The surface this nanobody covers is a stretch of beta strands and adjoining loops, where exposed leucines, valines and a methionine lie beside polar and acidic side chains. It belongs to an outer membrane protein assembly factor BamE domain-containing protein from Betaproteobacteria.

The target sequence is: MRPCTAAATLLATLLLLACSKLTPENYDKLRMGMSYAQVKAILGDPAGCSDLLTVKTCTWGDEKRYISVNFVADQVLLFNSSNLR

The starting nanobody is: QLQLVETGGGLVKPGGSLRLSCVVSGFTVSDYAMAWVRQAPGKELEWVSTILQNGGRTYYEDSVRGRFTISTDNAKNTLYLQMSSLKPEDTAVYYCARFRLPPPFSGSPFDPWGQGTQVTVSS

Backbone model:
């Protein structure tokens, strides 16, 4: 897990807002039918994507703490997460 | 133990219809998102259609939308693909497959797969 330590300054508050988009709250915003651009607006750039069997799967985070989303025809079909808390 | 067996393929003229069946054993078809995937000669596998669990929403690749219908019959534990207005470009081996929840980074989006059934659309 990437550390995001809190500090008592305005700058630290801004850094906390930018530190992680891998949250249960953002995961709960995902909906079937969203485009890749809409998901990217919520989660930022993915760590990686693969395209297998015409299904695009993108992952945010790492192998232990992640949101993983698959897309068919630029539409979210299924998504999964691990260790967001 | 998990088995998907496709039937219903064959030779059909352009404009014709076929219904593919995929008989499932080892799991309940309505508990999972299910898909049809096809492979034309010399081409990569291509997703065709998906039906979500519990007879939920259906999705179609653009070239088949309006011509193909995916459905399930829970009493027979069977997935169907009704194909109409068939075109020569629909010629392929058609597989049924079960979606898995997406793993991080890599991995097949489907497990398990059927053995496929050949559909040939030719005049």
């Amino acid at each position: 897990m990437r550390p995001c330590t809190a500090a008592a300054t305005l700058l630290a508050t801004l850094l906390l807002l930018a530190c992680s988009k891998l949250t249960p709250e953002n995961y709960d915003k995902l909906r079937m039918g969203m485009s890749y651009a809409q998901v990217k607006a919520i989660l930022g750039d993915p760590a990686g994507c693969s395209d297998l069997l015409t299904v695009k799967t993108c992952t945010w985070g790492d192998e232990k703490r992640y949101i993983s989303v698959n897309f068919v025809a630029d539409q979210v079909l299924l998504f999964n997460s691990s260790n967001l808390r | 133990q998990l088995q998907l067996v496709e039937t219903g393929g064959g030779l059909v003229k352009p404009g014709g219809s076929l219904r593919l069946s995929c008989v499932v054993s080892g799991f309940t078809v309505s508990d999972y998102a299910m898909a049809w995937v096809r492979q034309a000669p010399g081409k990569e596998l291509e997703w065709v259609s998906t039906i979500l669990q519990n007879g939920g929403r259906t999705y179609y690749e653009d070239s088949v939308r309006g011509r193909f219908t995916i459905s399930t019959d829970n009493a027979k534990n069977t997935l169907y693909l009704q194909m109409s207005s068939l075109k020569p470009e629909d010629t392929a081996v058609y597989y049924c497959a079960r979606f898995r929840l997406p793993p991080p980074f890599s991995g097949s989006p489907f497990d398990p797969w059927g053995q496929g059934t050949q559909v040939t659309v030719s005049s």

Residues are numbered sequentially along each chain, not by an antibody scheme. All structures and binding effects described here are computed, and none is measured. Each variant makes one change to the running best, which at first is the starting nanobody.

Is the binder with P to L at position 109 predicted to bind better than the running best?

No, it is predicted to be far poorer. P109, in the CDR3 loop, rests against the target's L53 and V55, and with leucine there the binder has no reliable modelled placement. The loop may depend on proline's rigid ring in this design, so proline stays.

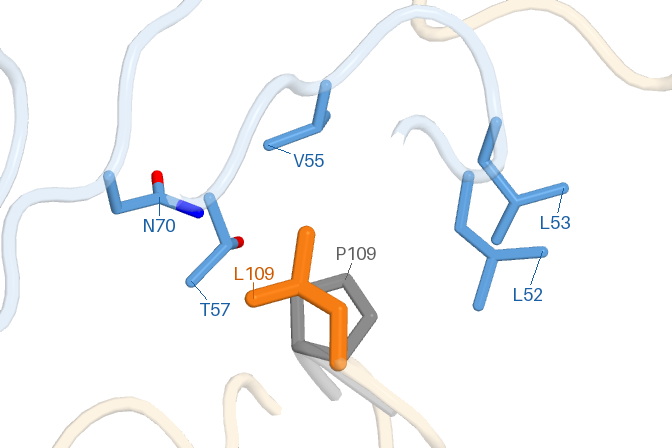
P to L at position 109, with the old side chain gray, the new one orange and target residues, including L53 and V55, blue. Only one of the repeated predictions is pictured each time, with dashes for its possible hydrogen bonds; some don't hold up in repeat predictions, and the text doesn't count them.

In predicted binding, is P to L at position 104 an improvement or a regression?

A regression. P104, also in CDR3, lies against the target's E63 and Y66, whereas the leucine variant cannot be placed with confidence. Proline restricts the backbone, and it probably helps shape this part of the loop.

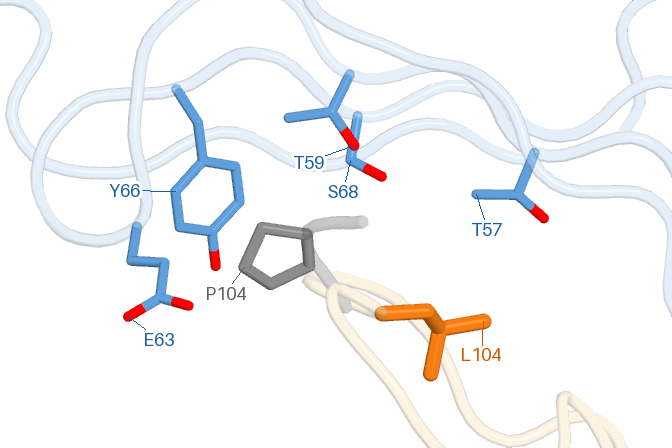
P to L at position 104, overlaid on the earlier design's pose, near target T59, E63 and Y66.

Does F to G at position 105 improve modelled binding?

No, it is a regression. F105 in CDR3 touches the target's A47, T59, D62 and E63, and its backbone hydrogen-bonds to target S50 and T59. Glycine keeps no consistent contact. New contacts form elsewhere, with target M32, L77 and L78, but apparently do not make up for the loss.

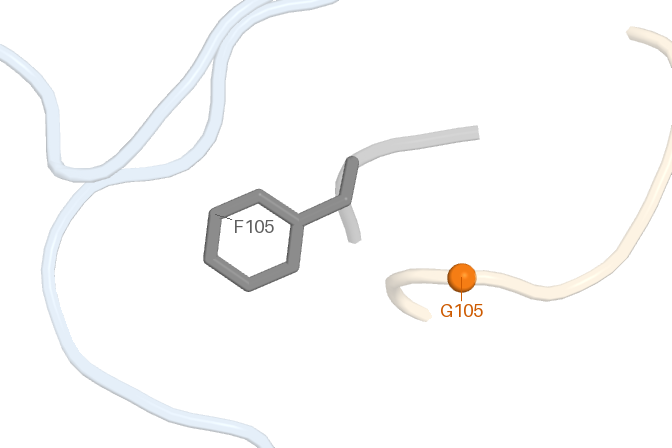
F to G at position 105, with the old binder overlaid on the new pose and no target residue near enough to draw.

Which way does predicted affinity move with L to P at position 101?

Sharply downward. L101 in CDR3 leans on the target's N80, and the proline variant finds no convincing binding position. Proline removes a backbone NH and here lengthens a run of prolines, which may force the loop out of shape.

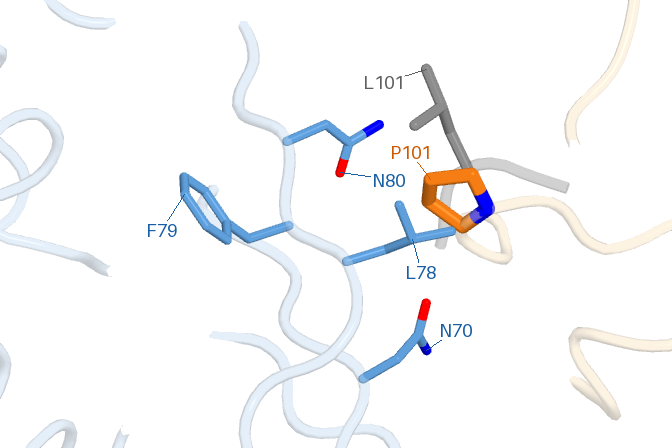
L to P at position 101, near target N70, L78, F79 and N80.

Is the version with P to S at position 103 expected to be a better binder?

Yes, it is predicted to be better, and it becomes the running best. The backbone of P103 hydrogen-bonds to target S68, while serine sits against target Y66 instead. Next door, the binder's P102 gains a backbone hydrogen bond to target N80, and its A33 and Y59 reach target L78 and M32 respectively. Binder F105 no longer rests on target A47, T59 or D62. A more flexible residue plausibly lets CDR3 settle differently on the strands.

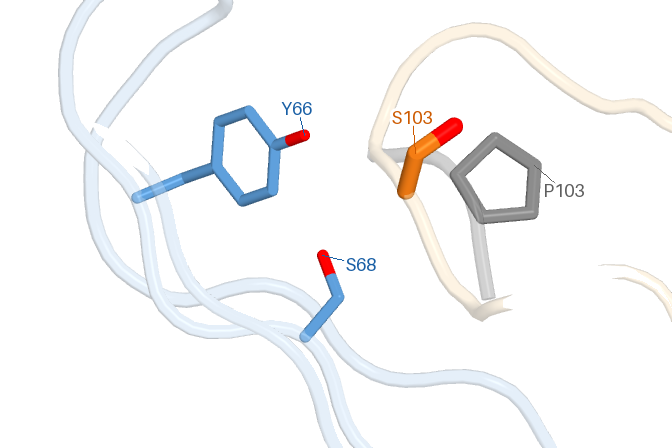
P to S at position 103, near target Y66 and S68.

With S103 in place, is P to L at position 109 a predicted improvement or a regression?

Neither; it performs on par, and proline stays. Both residues touch the target's L52, L53 and V55. Elsewhere a contact with target L77 appears, while others with M32, L53 and V55 go. The starting design differs only at position 103, so the serine seems to make this once damaging change tolerable.

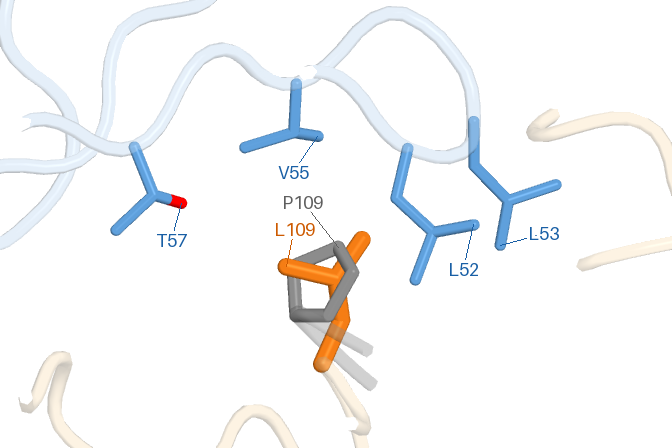
P to L at position 109, near target L52, L53, V55 and T57.

Does P to L at position 104 improve predicted binding in this serine-containing loop?

No, it is a large regression. P104 now nestles against the target's T59, E63 and Y66, and leucine again leaves the binding position uncertain. The tolerance seen at position 109 does not extend to this proline.

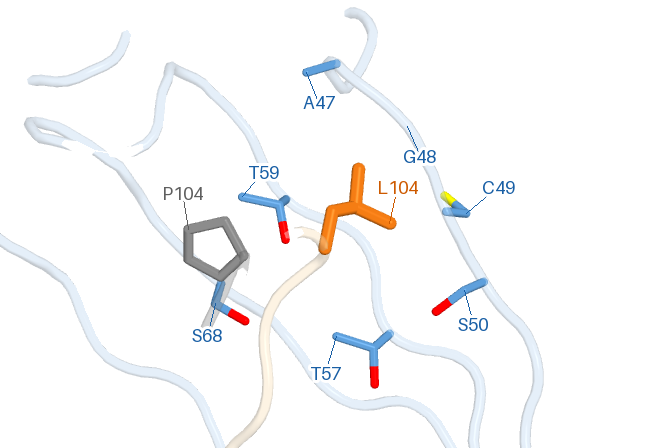
P to L at position 104, near target S50, T57, T59 and S68.

Where does computed affinity go with F to N at position 105?

Nowhere; it stays about level, and phenylalanine is kept. In the running best, F105 rests only on target E63, which asparagine just grazes. Binder L101 also loses touch with target N80. With so little of the target against it, the aromatic ring appears dispensable here.

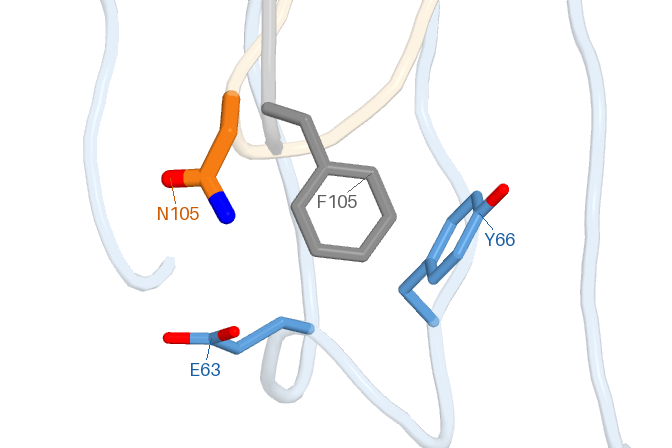
F to N at position 105, near target E63 and Y66.

Does P to D at position 104 make a better predicted binder than the running best?

No, a much poorer one. Aspartate holds none of proline's contacts with target T59, E63 and Y66. The binder's L101, P102 and S103 also lose target N80, V69 and Y66 respectively, though F105 regains target T59. Repulsion from E63 may contribute, but uncharged leucine fails too, so losing proline's shape is the likelier common cause.

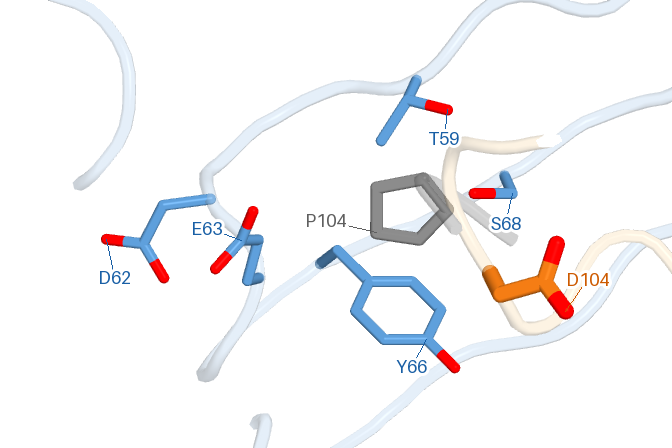
P to D at position 104, near target T59, D62, E63 and Y66.

For modelled binding, is Y to T at position 59 an improvement or a regression?

An improvement, and it is carried forward. The binder's Y59, in CDR2, lies against target M32 and L77. Threonine keeps only M32, which the binder's R57 now reaches too. The smaller side chain may make room for its neighbour, although the contacts alone do not clearly explain the gain.

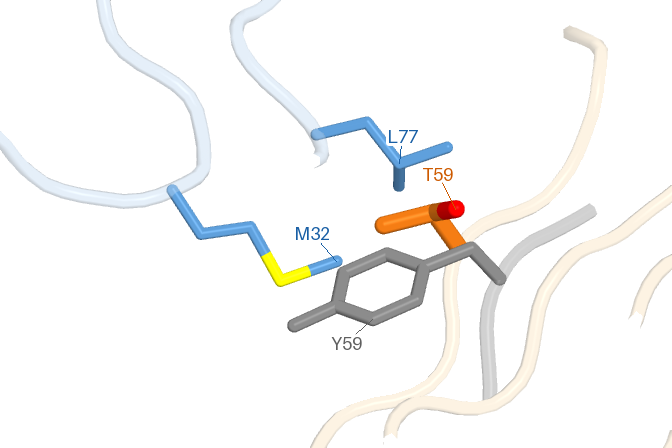
Y to T at position 59, near target M32 and L77.

Does L to S at position 52 represent an improvement in predicted binding?

Yes, and it joins the running best. At this CDR2 position, leucine and serine both touch target M32. The differences lie elsewhere: binder A33 meets target L77, binder F99 meets target V55, and binder R57 hydrogen-bonds to target Q75. Removing bulk probably lets the surrounding surfaces fit more closely.

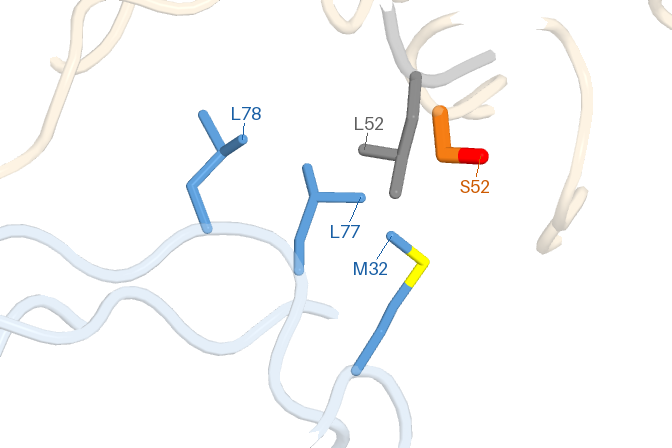
L to S at position 52, near target M32, L77 and L78.

In which direction does expected affinity move with T to Y at position 59?

It stays put, so threonine remains. In the running best, threonine only brushes target Q75. Tyrosine lies against target Q75 and L77 and hydrogen-bonds to the backbone of V76, while binder P104 picks up target E63. However, binder R57 loses its hydrogen bond to Q75. These effects may cancel, and threonine's earlier advantage is not seen with serine at position 52.

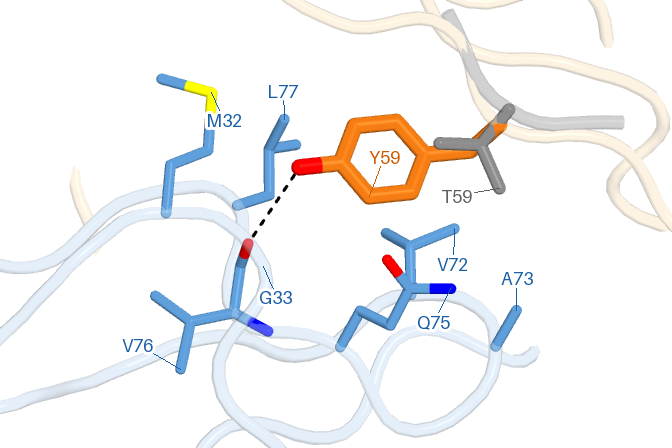
T to Y at position 59, near target Q75, V76 and L77.

Is the binder with R to T at position 57 predicted to beat the running best?

No, it is poorer. R57 in CDR2 touches target M32 and hydrogen-bonds to target Q75, while threonine retains only the M32 contact. It is probably too short to span both residues.

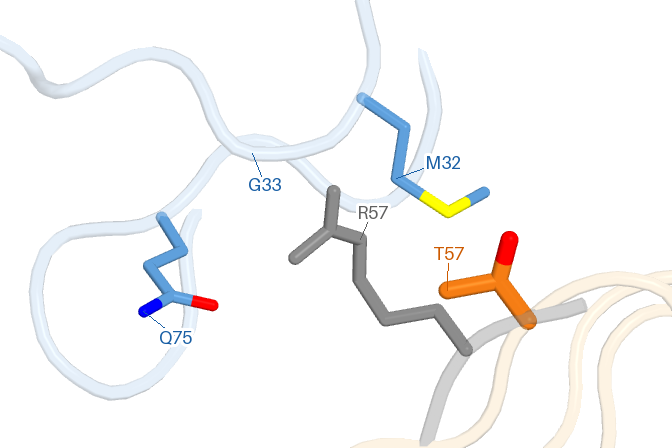
R to T at position 57, near target M32, G33 and Q75.

Is P to E at position 102 an improvement or a regression in computed binding?

A large regression. P102 in CDR3 sits among the target's S68, V69, N70, L78, F79 and N80, with a backbone hydrogen bond to N80. The glutamate variant yields no trustworthy arrangement of the complex. A long, charged side chain is probably hard to bury where the compact ring fits.

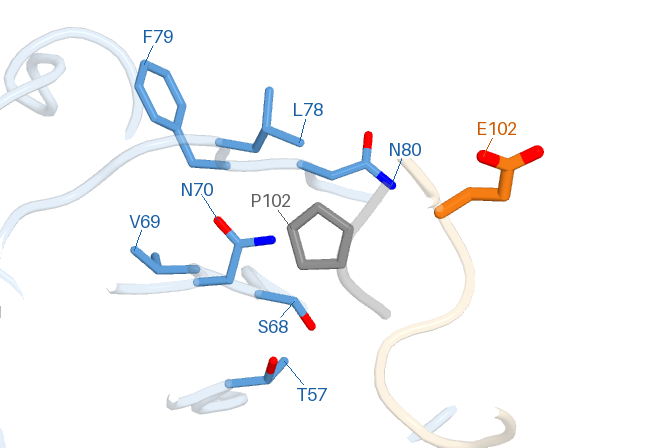
P to E at position 102, overlaid on the earlier design's pose, near target S68, N70, L78 and N80.

Does R to L at position 57 improve predicted binding to the target?

Yes, and the change is kept. Leucine gives up arginine's hydrogen bond to target Q75 but lies against both M32 and Q75. Its nonpolar surface suits methionine, and it may cover this patch without the cost of pulling water away from a charged group.

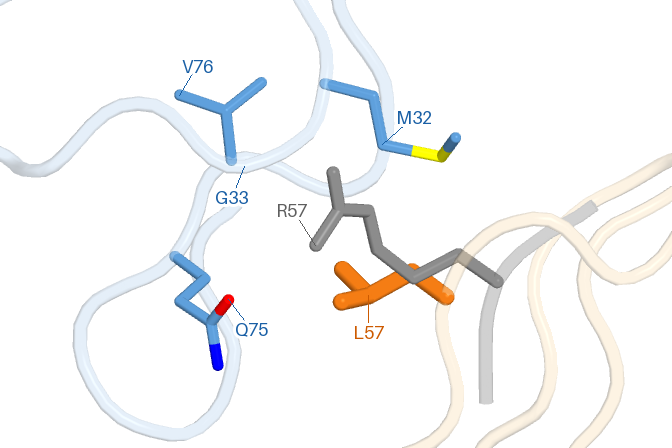
R to L at position 57, near target M32, Q75 and V76.

With CDR2 thus altered, which way does modelled affinity move with P to L at position 109?

Neither way, and proline stays. P109 here touches target L52 and V55, and leucine adds L53. Binder W47 shifts from target T54 to L53, while binder L45 and F99 lose target L53 and V72 respectively. The contacts seem to be redistributed with no net benefit.

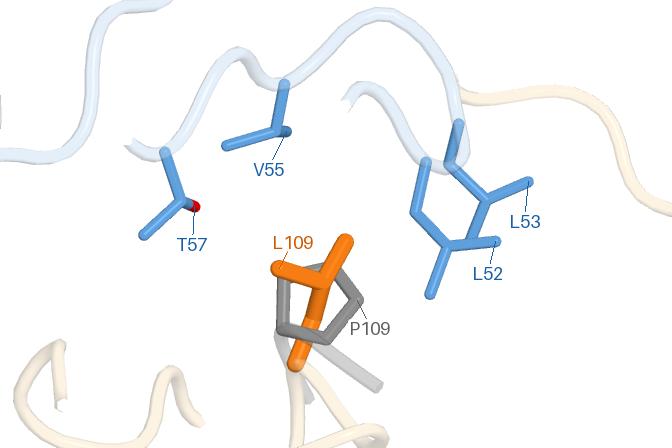
P to L at position 109, beside target L52, L53 and V55.

Is the version with L to H at position 57 expected to bind better than the running best?

No, it is predicted to be poorer. Leucine rests on target M32 and Q75, whereas histidine touches M32 and hydrogen-bonds to Q75, as arginine does. Both polar residues trail leucine, which suggests that nonpolar contact is worth more here than that hydrogen bond.

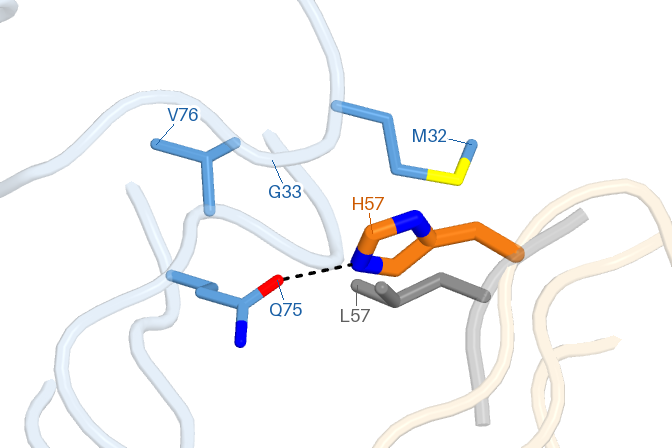
L to H at position 57, near target M32, G33 and Q75.

In predicted binding, is P to V at position 109 an improvement or a regression?

Neither; it is on par, and the running best is unchanged. Valine touches target L52 and V55 just as proline does, so another small nonpolar side chain appears to serve equally well.

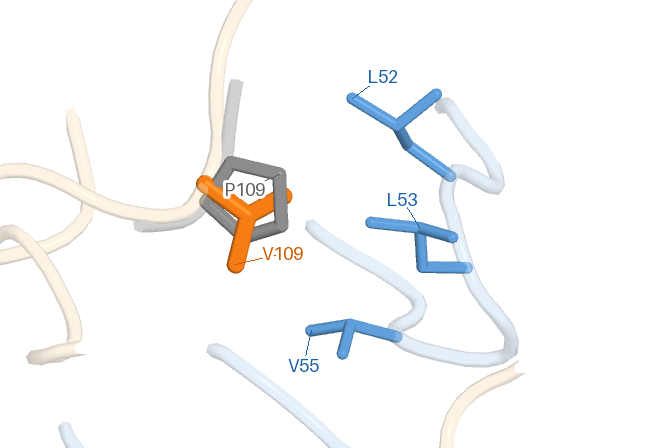
P to V at position 109, near target L52, L53 and V55.

Which design comes out best overall?

It carries L to S at position 52, R to L at position 57, Y to T at position 59 and P to S at position 103. It is predicted to bind far better than the starting nanobody, and its interface is modelled with confidence.

Its sequence is: QLQLVETGGGLVKPGGSLRLSCVVSGFTVSDYAMAWVRQAPGKELEWVSTISQNGGLTTYEDSVRGRFTISTDNAKNTLYLQMSSLKPEDTAVYYCARFRLPSPFSGSPFDPWGQGTQVTVSS

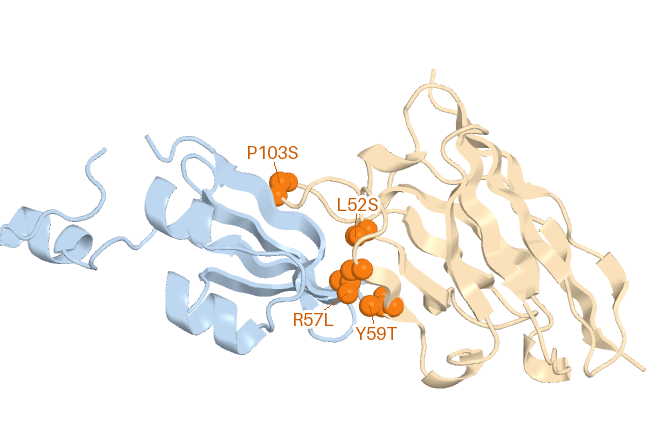
The whole final complex, with the target pale blue, the binder pale orange and the side chains that differ from the start as orange spheres.

What does this target want from a binder?

The predictions favor a CDR3 with proline at 102 against the target's strands, proline at 104 against target T59, E63 and Y66, and serine rather than proline between them. With that serine present, position 105 accepts asparagine and position 109 accepts leucine or valine, without gain.

In CDR2, they favor a small residue at 52 and a nonpolar one at 57 that reaches both target M32 and Q75. Position 59 can take threonine or tyrosine once 52 is serine. The binder's A33, T50 and F99 cover the patch around target L77, while framework L45, W47 and W113, with F110 of CDR3, cover target L53, T54 and V72. These positions are never varied, so their preferences remain untested.

The predictions disfavor proline at 101, glutamate at 102, leucine or aspartate at 104, threonine or histidine at 57 and, at least in the starting loop, glycine at 105. They also show that a change can fare differently once its neighbours change, which makes it worth testing again in the new setting.